Designing a minibinder against a bacterial nucleotidyltransferase domain protein

A proline, set in a loop between an isoleucine and a tyrosine, is our landmark on this target, the polymerase beta nucleotidyltransferase domain-containing protein of Sulfoacidibacillus ferrooxidans. Around it lay exposed backbone, the acidic end of one helix and the face of another.

Here is the target sequence: MEKMDQEDQEDQEDQEDQEDQEDQEDQEDQEDQEDQRNRILEHVRQFVLTTLKEYPCKIYLFGSFARGEDQGSSDIDIAIEGPAAVPTQLLLEIQQQLEESTIPYRVDVVDVYHASETLQTEIYKEGIEWTV

We began from this helical minibinder of 65 residues: LRELIRETRRAYRDDPFMARKTVRFVELWAREGGSSPVRRARFAFYARRLRRRSRRAARLFLALQ

Predicted structure:
């Protein structure tokens, strides 16, 4: 719902201050967003590796984050390549832990075993392996 | 706290994911505070995103400190 009403009038004075503040916030936001993006990405990596520590698999970051094309609304795309289909309970556990966390991105977890050939090619071509 | 949660949900009416995440962060902060370095770092992220949607909600959010 788009609402333009009296509650926003108290912000008219802020509009002038906001222009100066936006310039400073834009510079801080870009630097802070890049640092926060990388810390969040590492936090996701640690969650997934810890949850899967007893499951022999390879884990890839792929999609826009792997290509460096991510935006603030982008999903984090993770692929898991195990010796067979990833047990459904492990996938649900990863997704539940991420939902309950303070991580502010959707995380899409893909089982390579069930992925289409097109998706597998993308993962192998552009993916960044997190299991090192 | 109730007013912040209400204003957050209003600000993110079109983004249920961010509404849930922000409300959960507010509830966690109210319960445990800012003792965790990870939580303190995330505070700025959530404040910035909320301010882009609603200055009133962001002012209420910043008052959590």
């Amino acid at each position: 719902m788009e609402k333009m009403d009296q509650e926003d009038q108290e912000d008219q004075e802020d509009q002038e201050d906001q222009e100066d503040q936006e310039d400073q916030e834009d510079q801080e936001d870009q630097e802070d967003q890049e640092d926060q993006r990388n810390r969040i990405l590492e936090h996701v990596r640690q969650f997934v590796l810890t949850t899967l520590k007893e499951y022999p698999c390879k884990i890839y970051l792929f999609g826009s984050f792997a290509r460096g094309e991510d935006q603030g609304s982008s999903d984090i795309d993770i692929a898991i390549e195990g010796p067979a289909a990833v047990p459904t309970q492990l996938l649900l556990e990863i997704q539940q832990q991420l939902e309950e966390s303070t991580i502010p991105y959707r995380v899409d977890v893909v089982d390579v075993y069930h992925a289409s050939e097109t998706l597998q090619t993308e993962i192998y071509k552009e993916g960044i392996e997190w299991t090192v | 706290l109730r007013e912040l949660i209400r204003e957050t949900r209003r600000a993110y009416r079109d983004d249920p994911f961010m509404a849930r995440k922000t409300v959960r962060f507010v509830e966690l902060w109210a319960r445990e505070g800012g003792s965790s370095p990870v939580r303190r770092a995330r505070f700025a992220f959530y404040a910035r995103r909320l301010r882009r949607r609603s200055r009133r909600a962001a002012r209420l959010f910043l008052a959590l400190q």

All the structures and binding outcomes that follow were computed, and none was measured.

At the start, the binder met the target mainly through its second and third helices. From the second, Phe17 lay against our landmark, target Pro104, while Lys21 reached the backbone just before it. From the third, Arg42 and Phe45 spanned the gap between that loop and the target helix bearing Ile40. Each candidate was made by one or two swaps in the best design so far, which we will call the parent, and swaps were carried forward only when the candidate came out ahead.

1. The first candidate had phenylalanine in place of Lys21 and tyrosine in place of Arg42. It came out far behind in the prediction. In the parent, Lys21 hydrogen-bonded to the backbone of target Leu98, Glu99, Ser101 and Ile103, and Arg42 to target His43 and Thr102. The candidate could not be placed reliably on the target. Phenylalanine has no way to make lysine's bonds, which is a plausible cause, but either swap could have done the damage.

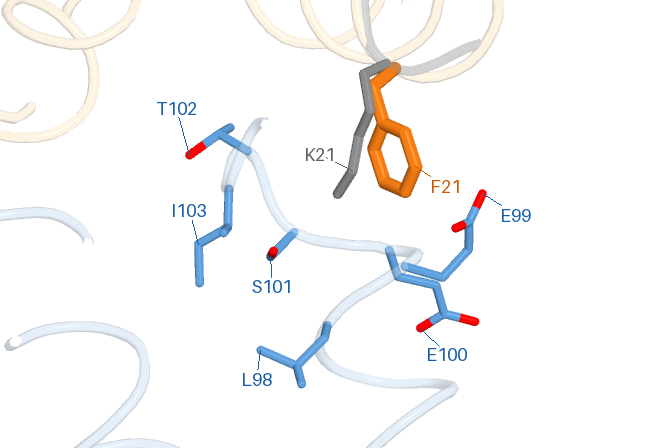
Phenylalanine in place of Lys21 is overlaid on the parent's pose beside target Leu98 through Ile103, with the old side chain gray, the new one orange and target residues blue. The close-ups each come from a single predicted structure, whose polar contacts are dashed; the text follows the consensus of the predictions, so the two can differ.

2. With methionine in place of Phe17, on the second helix, the candidate fell far behind in the prediction. The phenyl ring had rested against target Pro104, Tyr105 and Arg106, whereas the methionine version found no dependable binding position. Both side chains are hydrophobic, so the flat, rigid shape of the ring probably mattered.

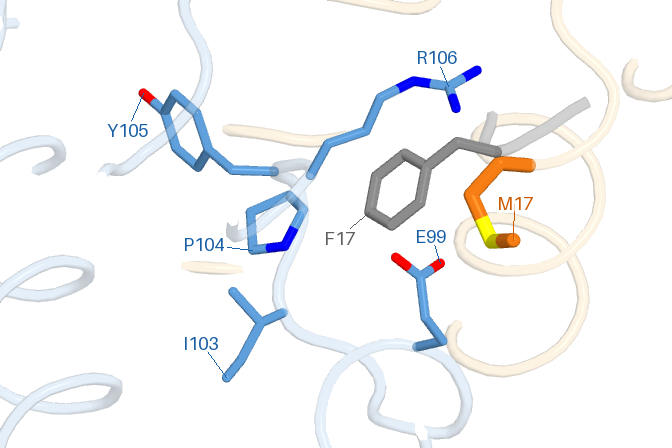
Methionine in place of Phe17 is shown with target Glu99 and Ile103 through Arg106.

3. Next came histidine in place of Arg13, in a binder loop, and methionine in place of Lys21. The prediction put this pair far behind. Arg13 had made no lasting contact, while Lys21 had tied into the target backbone, and again no trustworthy complex emerged. Suspicion falls on the loss of lysine's charged amino group, although that swap was never tested alone.

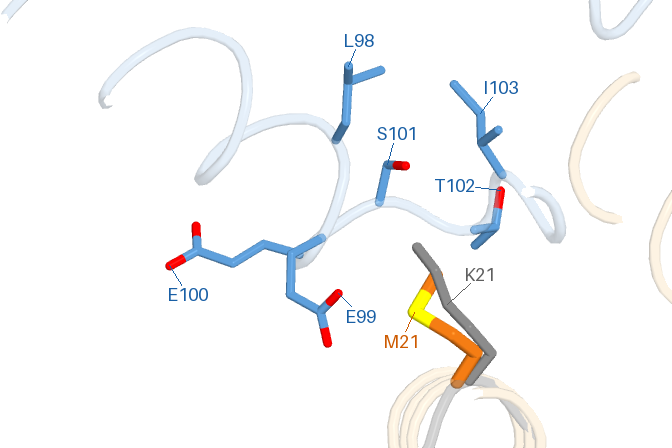
Methionine in place of Lys21 is overlaid on the parent's pose near target Leu98 through Ile103.

4. Histidine in place of Phe45, on the third helix, came out behind in the prediction. Phenylalanine had touched target Gln36, Ile40, Pro104 and Tyr105, and histidine kept only Pro104 and Tyr105. Binder Arg49 gained a hydrogen bond to the backbone of target Pro104, but binder Phe17 lost contact with that proline. In this parent, the smaller, more polar ring apparently bridged the target's helix and loop less well.

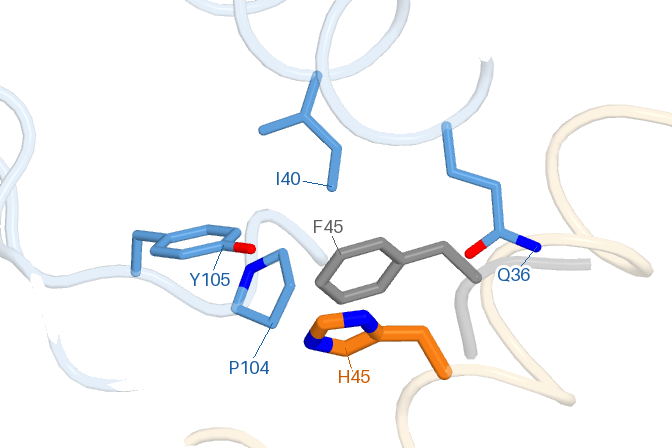
Histidine in place of Phe45 appears with target Gln36, Ile40, Pro104 and Tyr105.

5. Isoleucine in place of Thr8 finished level with the parent in the prediction. This position on the binder's first helix had no sustained contact with the target before or after, so the added hydrophobic surface presumably had nothing to meet.

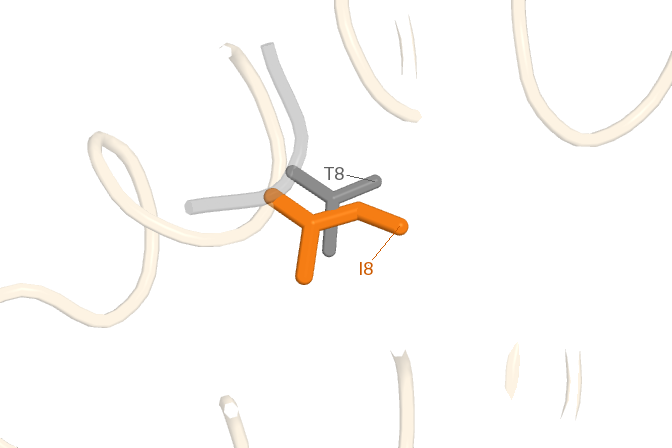
Isoleucine in place of Thr8 is shown with no target residue near enough to draw.

6. Lysine in place of Arg13 left the prediction about where it was. The swap preserved the positive charge, and neither side chain held on to the target from this loop. The binder shifted and its Arg24 gained a salt bridge with target Glu99, yet that new contact brought no evident advantage.

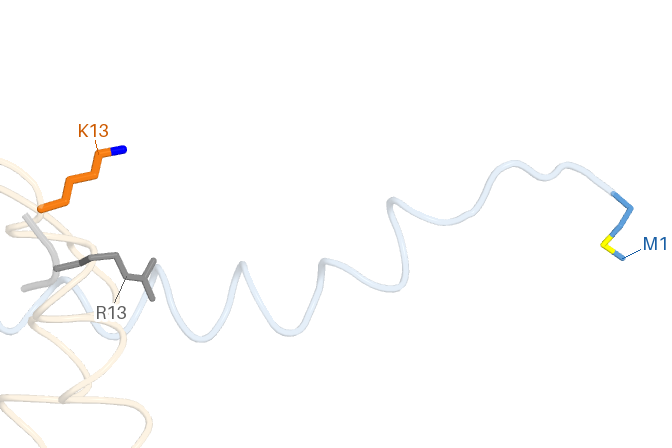
Lysine in place of Arg13 is shown with target Met1.

7. Tryptophan in place of Phe17 landed behind the parent in the prediction. The larger ring still lay against target Pro104, Tyr105 and Arg106, and it added a hydrogen bond to target Glu99. The binder's Arg42 and Arg49 gained contacts too, so the contacts do not explain this result.

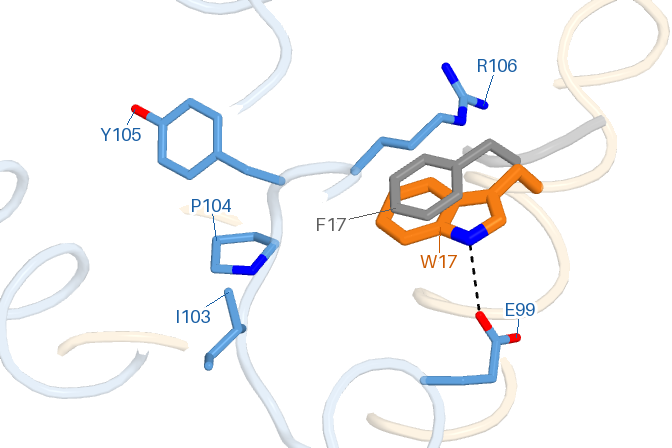
Tryptophan in place of Phe17 appears beside target Glu99, Pro104, Tyr105 and Arg106.

8. With glutamine in place of Arg42, on the third helix, the candidate came out far ahead in the prediction. Glutamine gave up arginine's hydrogen bond to target His43, kept the one to Thr102, and nestled against Ile40 and Thr102. Nearby, binder Pro37, Val38 and Ala41 now met target Arg39, His43 and Gln36, respectively, although some contacts farther along were lost, including the salt bridge from binder Arg48 to target Asp29. A shorter, neutral side chain may have let this end of the helix settle closer, while removing a positive charge near target Arg39. This candidate became the parent.

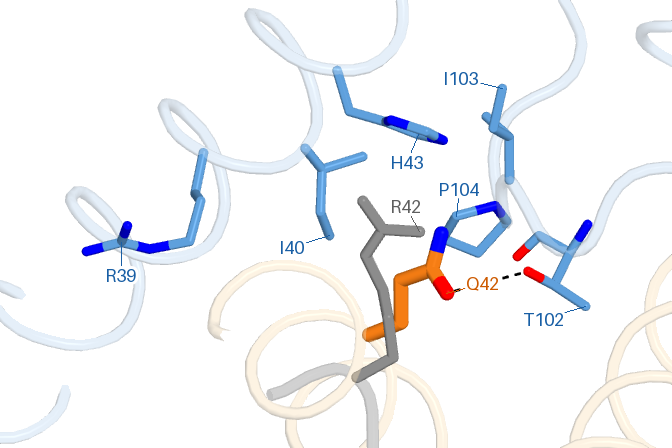
Glutamine in place of Arg42 is shown among target Arg39, Ile40, His43 and Thr102 through Pro104.

9. Methionine in place of Leu1 made no appreciable difference to the prediction. Neither residue engaged the target from the binder's amino terminus, which probably explains the tie.

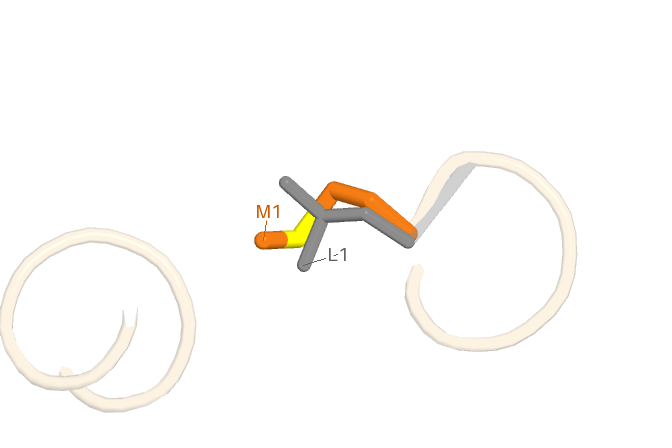
Methionine in place of Leu1 is shown with the parent overlaid on the new pose and no target residue within drawing range.

10. This candidate combined serine in place of Phe25 with methionine in place of Arg49, and it ended far behind in the prediction. On the second helix, Phe25 had covered target Thr102, which serine only grazed. On the third, Arg49 had hydrogen-bonded to the backbone of target Gly72, which methionine hardly reached. Binder Tyr46 picked up contact with target Thr102, evidently without making up the difference. We cannot say which swap cost more.

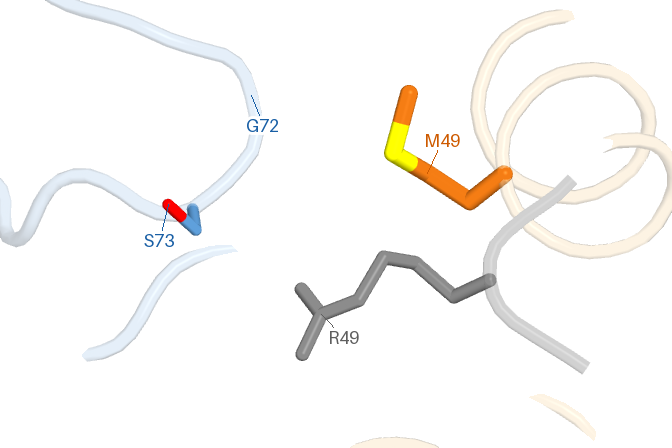
Methionine in place of Arg49 appears next to target Gly72 and Ser73.

11. Tyrosine in place of Arg48, on the third helix, trailed the parent in the prediction. In this parent, arginine lay along target Gln33 and hydrogen-bonded to Gln36. Tyrosine kept only the Gln33 contact, the binder moved, and its Phe17 came away from target Pro104. A stiff ring perhaps could not bring a hydrogen-bond donor to where the flexible arginine had.

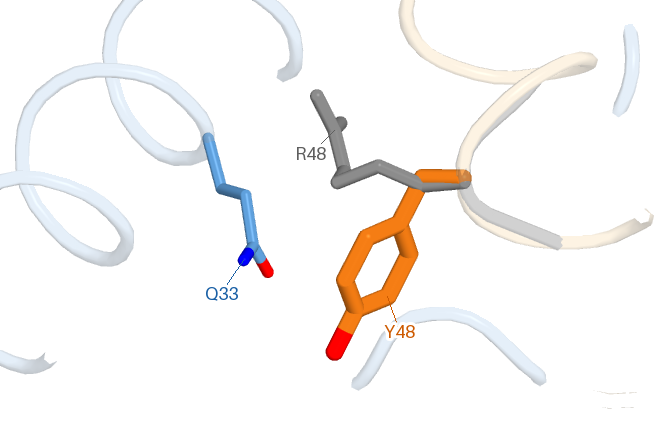
Tyrosine in place of Arg48 is shown by target Gln33, with the parent overlaid on the new pose.

12. Then came tryptophan in place of Gln42, which the prediction placed far behind. Tryptophan touched target Ile40, His43, Ile103 and Pro104, but lost glutamine's hold on Thr102. The binder shifted, and its Pro37 and Ala41 parted from target Arg39 and Gln36. Those contacts had arrived with glutamine, suggesting that the bulky ring wedged this end of the helix away again.

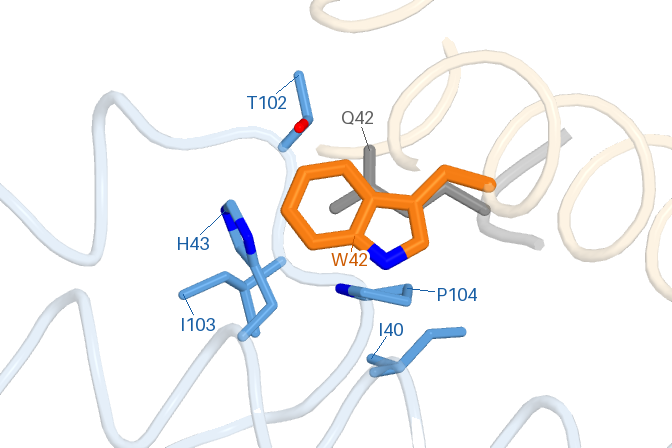
Tryptophan in place of Gln42 appears among target Ile40, His43 and Thr102 through Pro104.

13. Methionine in place of Arg48 came out behind in the prediction. Like tyrosine, it stayed against target Gln33 but made no hydrogen bond to Gln36, and binder Pro37 also lost touch with target Arg39. With two quite different replacements sharing an outcome, we can infer that arginine's charged, hydrogen-bonding tip was useful here.

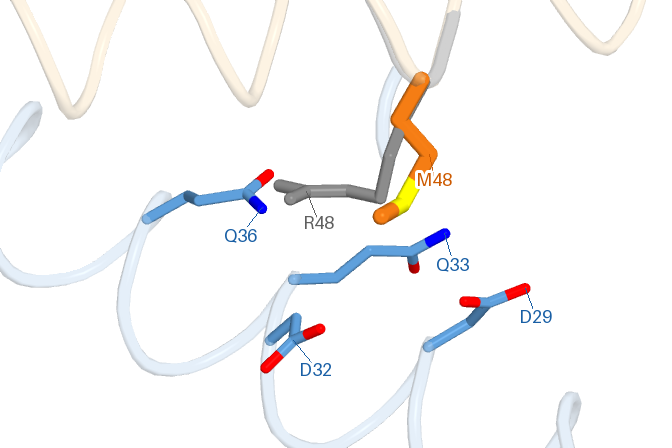
Methionine in place of Arg48 is shown with target Asp29, Asp32, Gln33 and Gln36, with the parent overlaid on the new pose.

14. For aspartate in place of Val38, early in the third helix, the prediction was essentially a draw. Valine had leaned on target Arg39 and His43. Aspartate let go of the histidine and formed a salt bridge with the arginine. That attraction may have been offset by the lost packing and the cost of drawing a charge out of water.

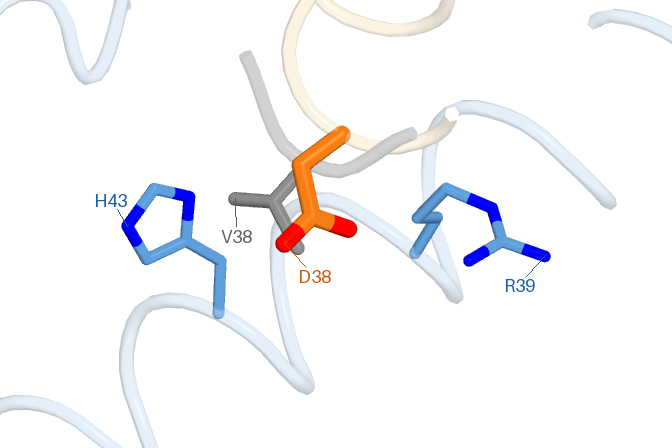
Aspartate in place of Val38 appears beside target Arg39 and His43.

15. Isoleucine in place of Phe17, together with glutamate in place of Ala44, put the candidate behind in the prediction. Isoleucine touched target Glu99 and Arg106 but no longer Pro104 or Tyr105, while glutamate on the third helix met target Gln36 as alanine had. Among other rearrangements, binder Asp15 gained a salt bridge to target Arg106, and binder Gln42 lost its hydrogen bond to target Thr102. The result fits a preference for phenylalanine at position 17, though the glutamate may have contributed.

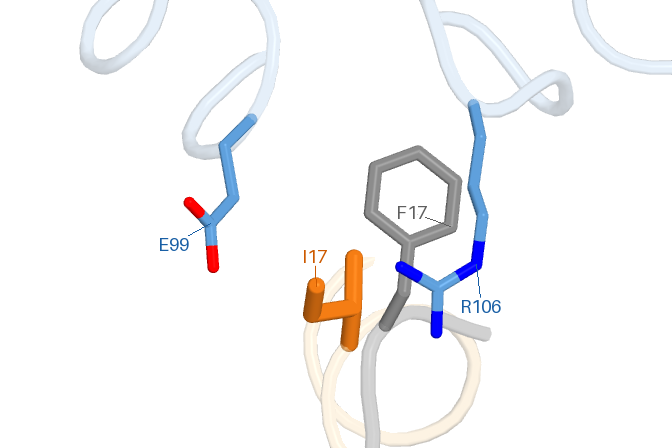
Isoleucine in place of Phe17 is shown by target Glu99 and Arg106, with the parent overlaid on the new pose.

16. Methionine in place of Gln42, together with histidine in place of Phe45, came out ahead in the prediction. Methionine gave up the hydrogen bond to target Thr102 but fitted against Ile40, His43, Thr102, Ile103 and Pro104. Histidine kept phenylalanine's contacts with target Ile40, Gly72, Pro104 and Tyr105. Binder Arg24, Ala41 and Arg49 gained packing, while binder Phe17 slipped off target Pro104. Recall that histidine alone had set the starting design back. Flexible methionine may have filled the hollow well enough to outweigh that, or histidine may have suited its new surroundings. The credit belongs to the pair, and both swaps passed into the new parent.

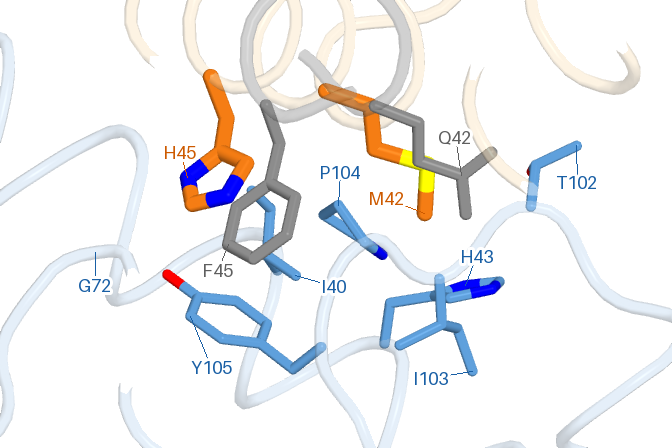
Methionine in place of Gln42 and histidine in place of Phe45 appear with target Ile40, His43, Gly72 and Thr102 through Tyr105.

17. With lysine in place of Phe25 and methionine in place of Arg55, the candidate dropped far behind in the prediction. Position 55, on the fourth helix, had no stable contact in either version. Lysine still touched target Thr102, but the binder shifted. Its Arg24 lost contacts with target Glu99 and Thr102, and its Arg49 stopped packing against target Gly72. Replacing the ring with a charged chain seems the likelier cause, though it was not isolated.

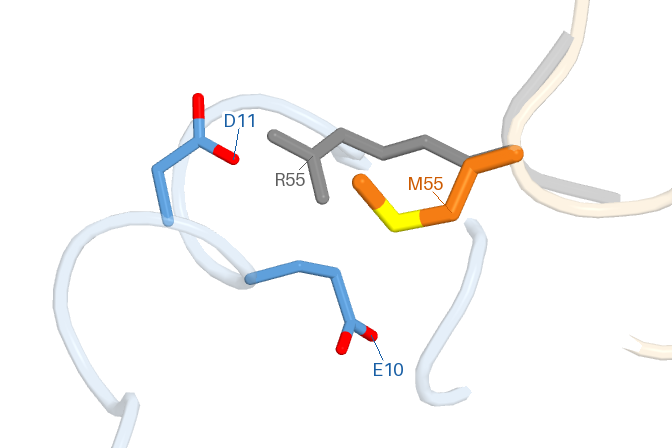
Methionine in place of Arg55 is shown near target Glu10 and Asp11, with the parent overlaid on the new pose.

18. Valine in place of Leu28 and valine in place of Pro37 kept pace with the parent in the prediction. On the second helix, Val28 rested on target Thr102, which leucine had only brushed. On the third, Val37 took over proline's contact with target Arg39. Binder Arg24 lost contacts with target Glu99, Glu100 and Thr102, so gains and losses may have cancelled.

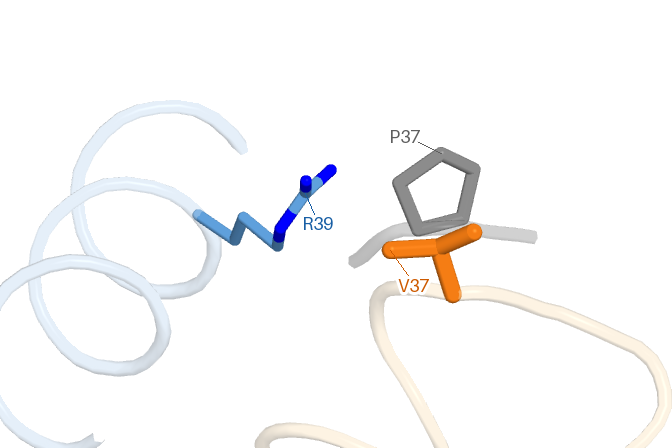
Valine in place of Pro37 appears next to target Arg39.

19. Tyrosine in place of Arg55 came out neither ahead nor behind in the prediction. The binder shifted, and tyrosine met target Asp14 where arginine had lacked a regular partner. That aspartate lies in a repetitive, acidic stretch that is probably flexible, so a contact there may be worth little.

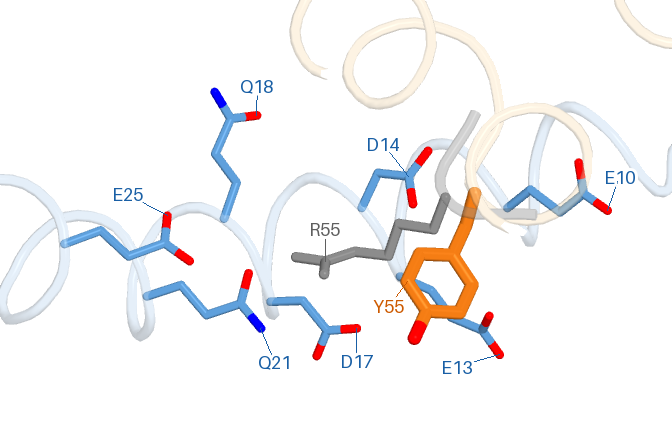
Tyrosine in place of Arg55 is shown with target residues including Glu13, Asp14, Asp17 and Gln18.

The best design overall was candidate 16, with methionine in place of the original Arg42 and histidine in place of Phe45. It came out far ahead of the start in the prediction, and its interface was modelled with confidence.

Here is its sequence: LRELIRETRRAYRDDPFMARKTVRFVELWAREGGSSPVRRAMFAHYARRLRRRSRRAARLFLALQ

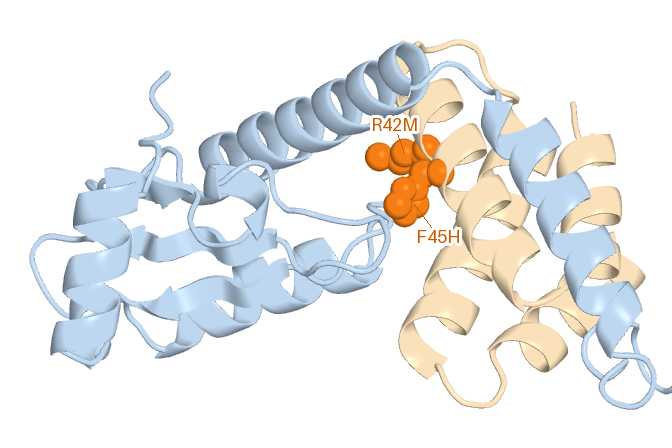
The whole final complex is shown with the target pale blue, the binder pale orange and the side chains that differ from the start, Met42 and His45, as orange spheres.

So what does this target want from a binder? The predictions favor two helices gripping the target's stretch from Leu98 to Arg106. On the binder's second helix, they favor phenylalanine at 17, against target Tyr105 and Arg106, over methionine or tryptophan. They also support a lysine at 21 to bond with the target backbone and a phenyl ring at 25 over target Thr102, although those positions were changed only in paired swaps.

On the binder's third helix, the predictions favor a neutral, flexible, medium-sized side chain at 42, between target Ile40 and Thr102. Glutamine served well, and methionine paired with histidine at 45 served better, but histidine showed no benefit alone. They favor arginine at 48, reaching target Gln36, and less certainly at 49, reaching the backbone of target Gly72.

The predictions argue against arginine or tryptophan at 42, and against giving up those rings on the second helix or the hydrogen bonds from 21, 48 and 49. They offer little reward for swaps away from the interface or for an extra contact at its edge.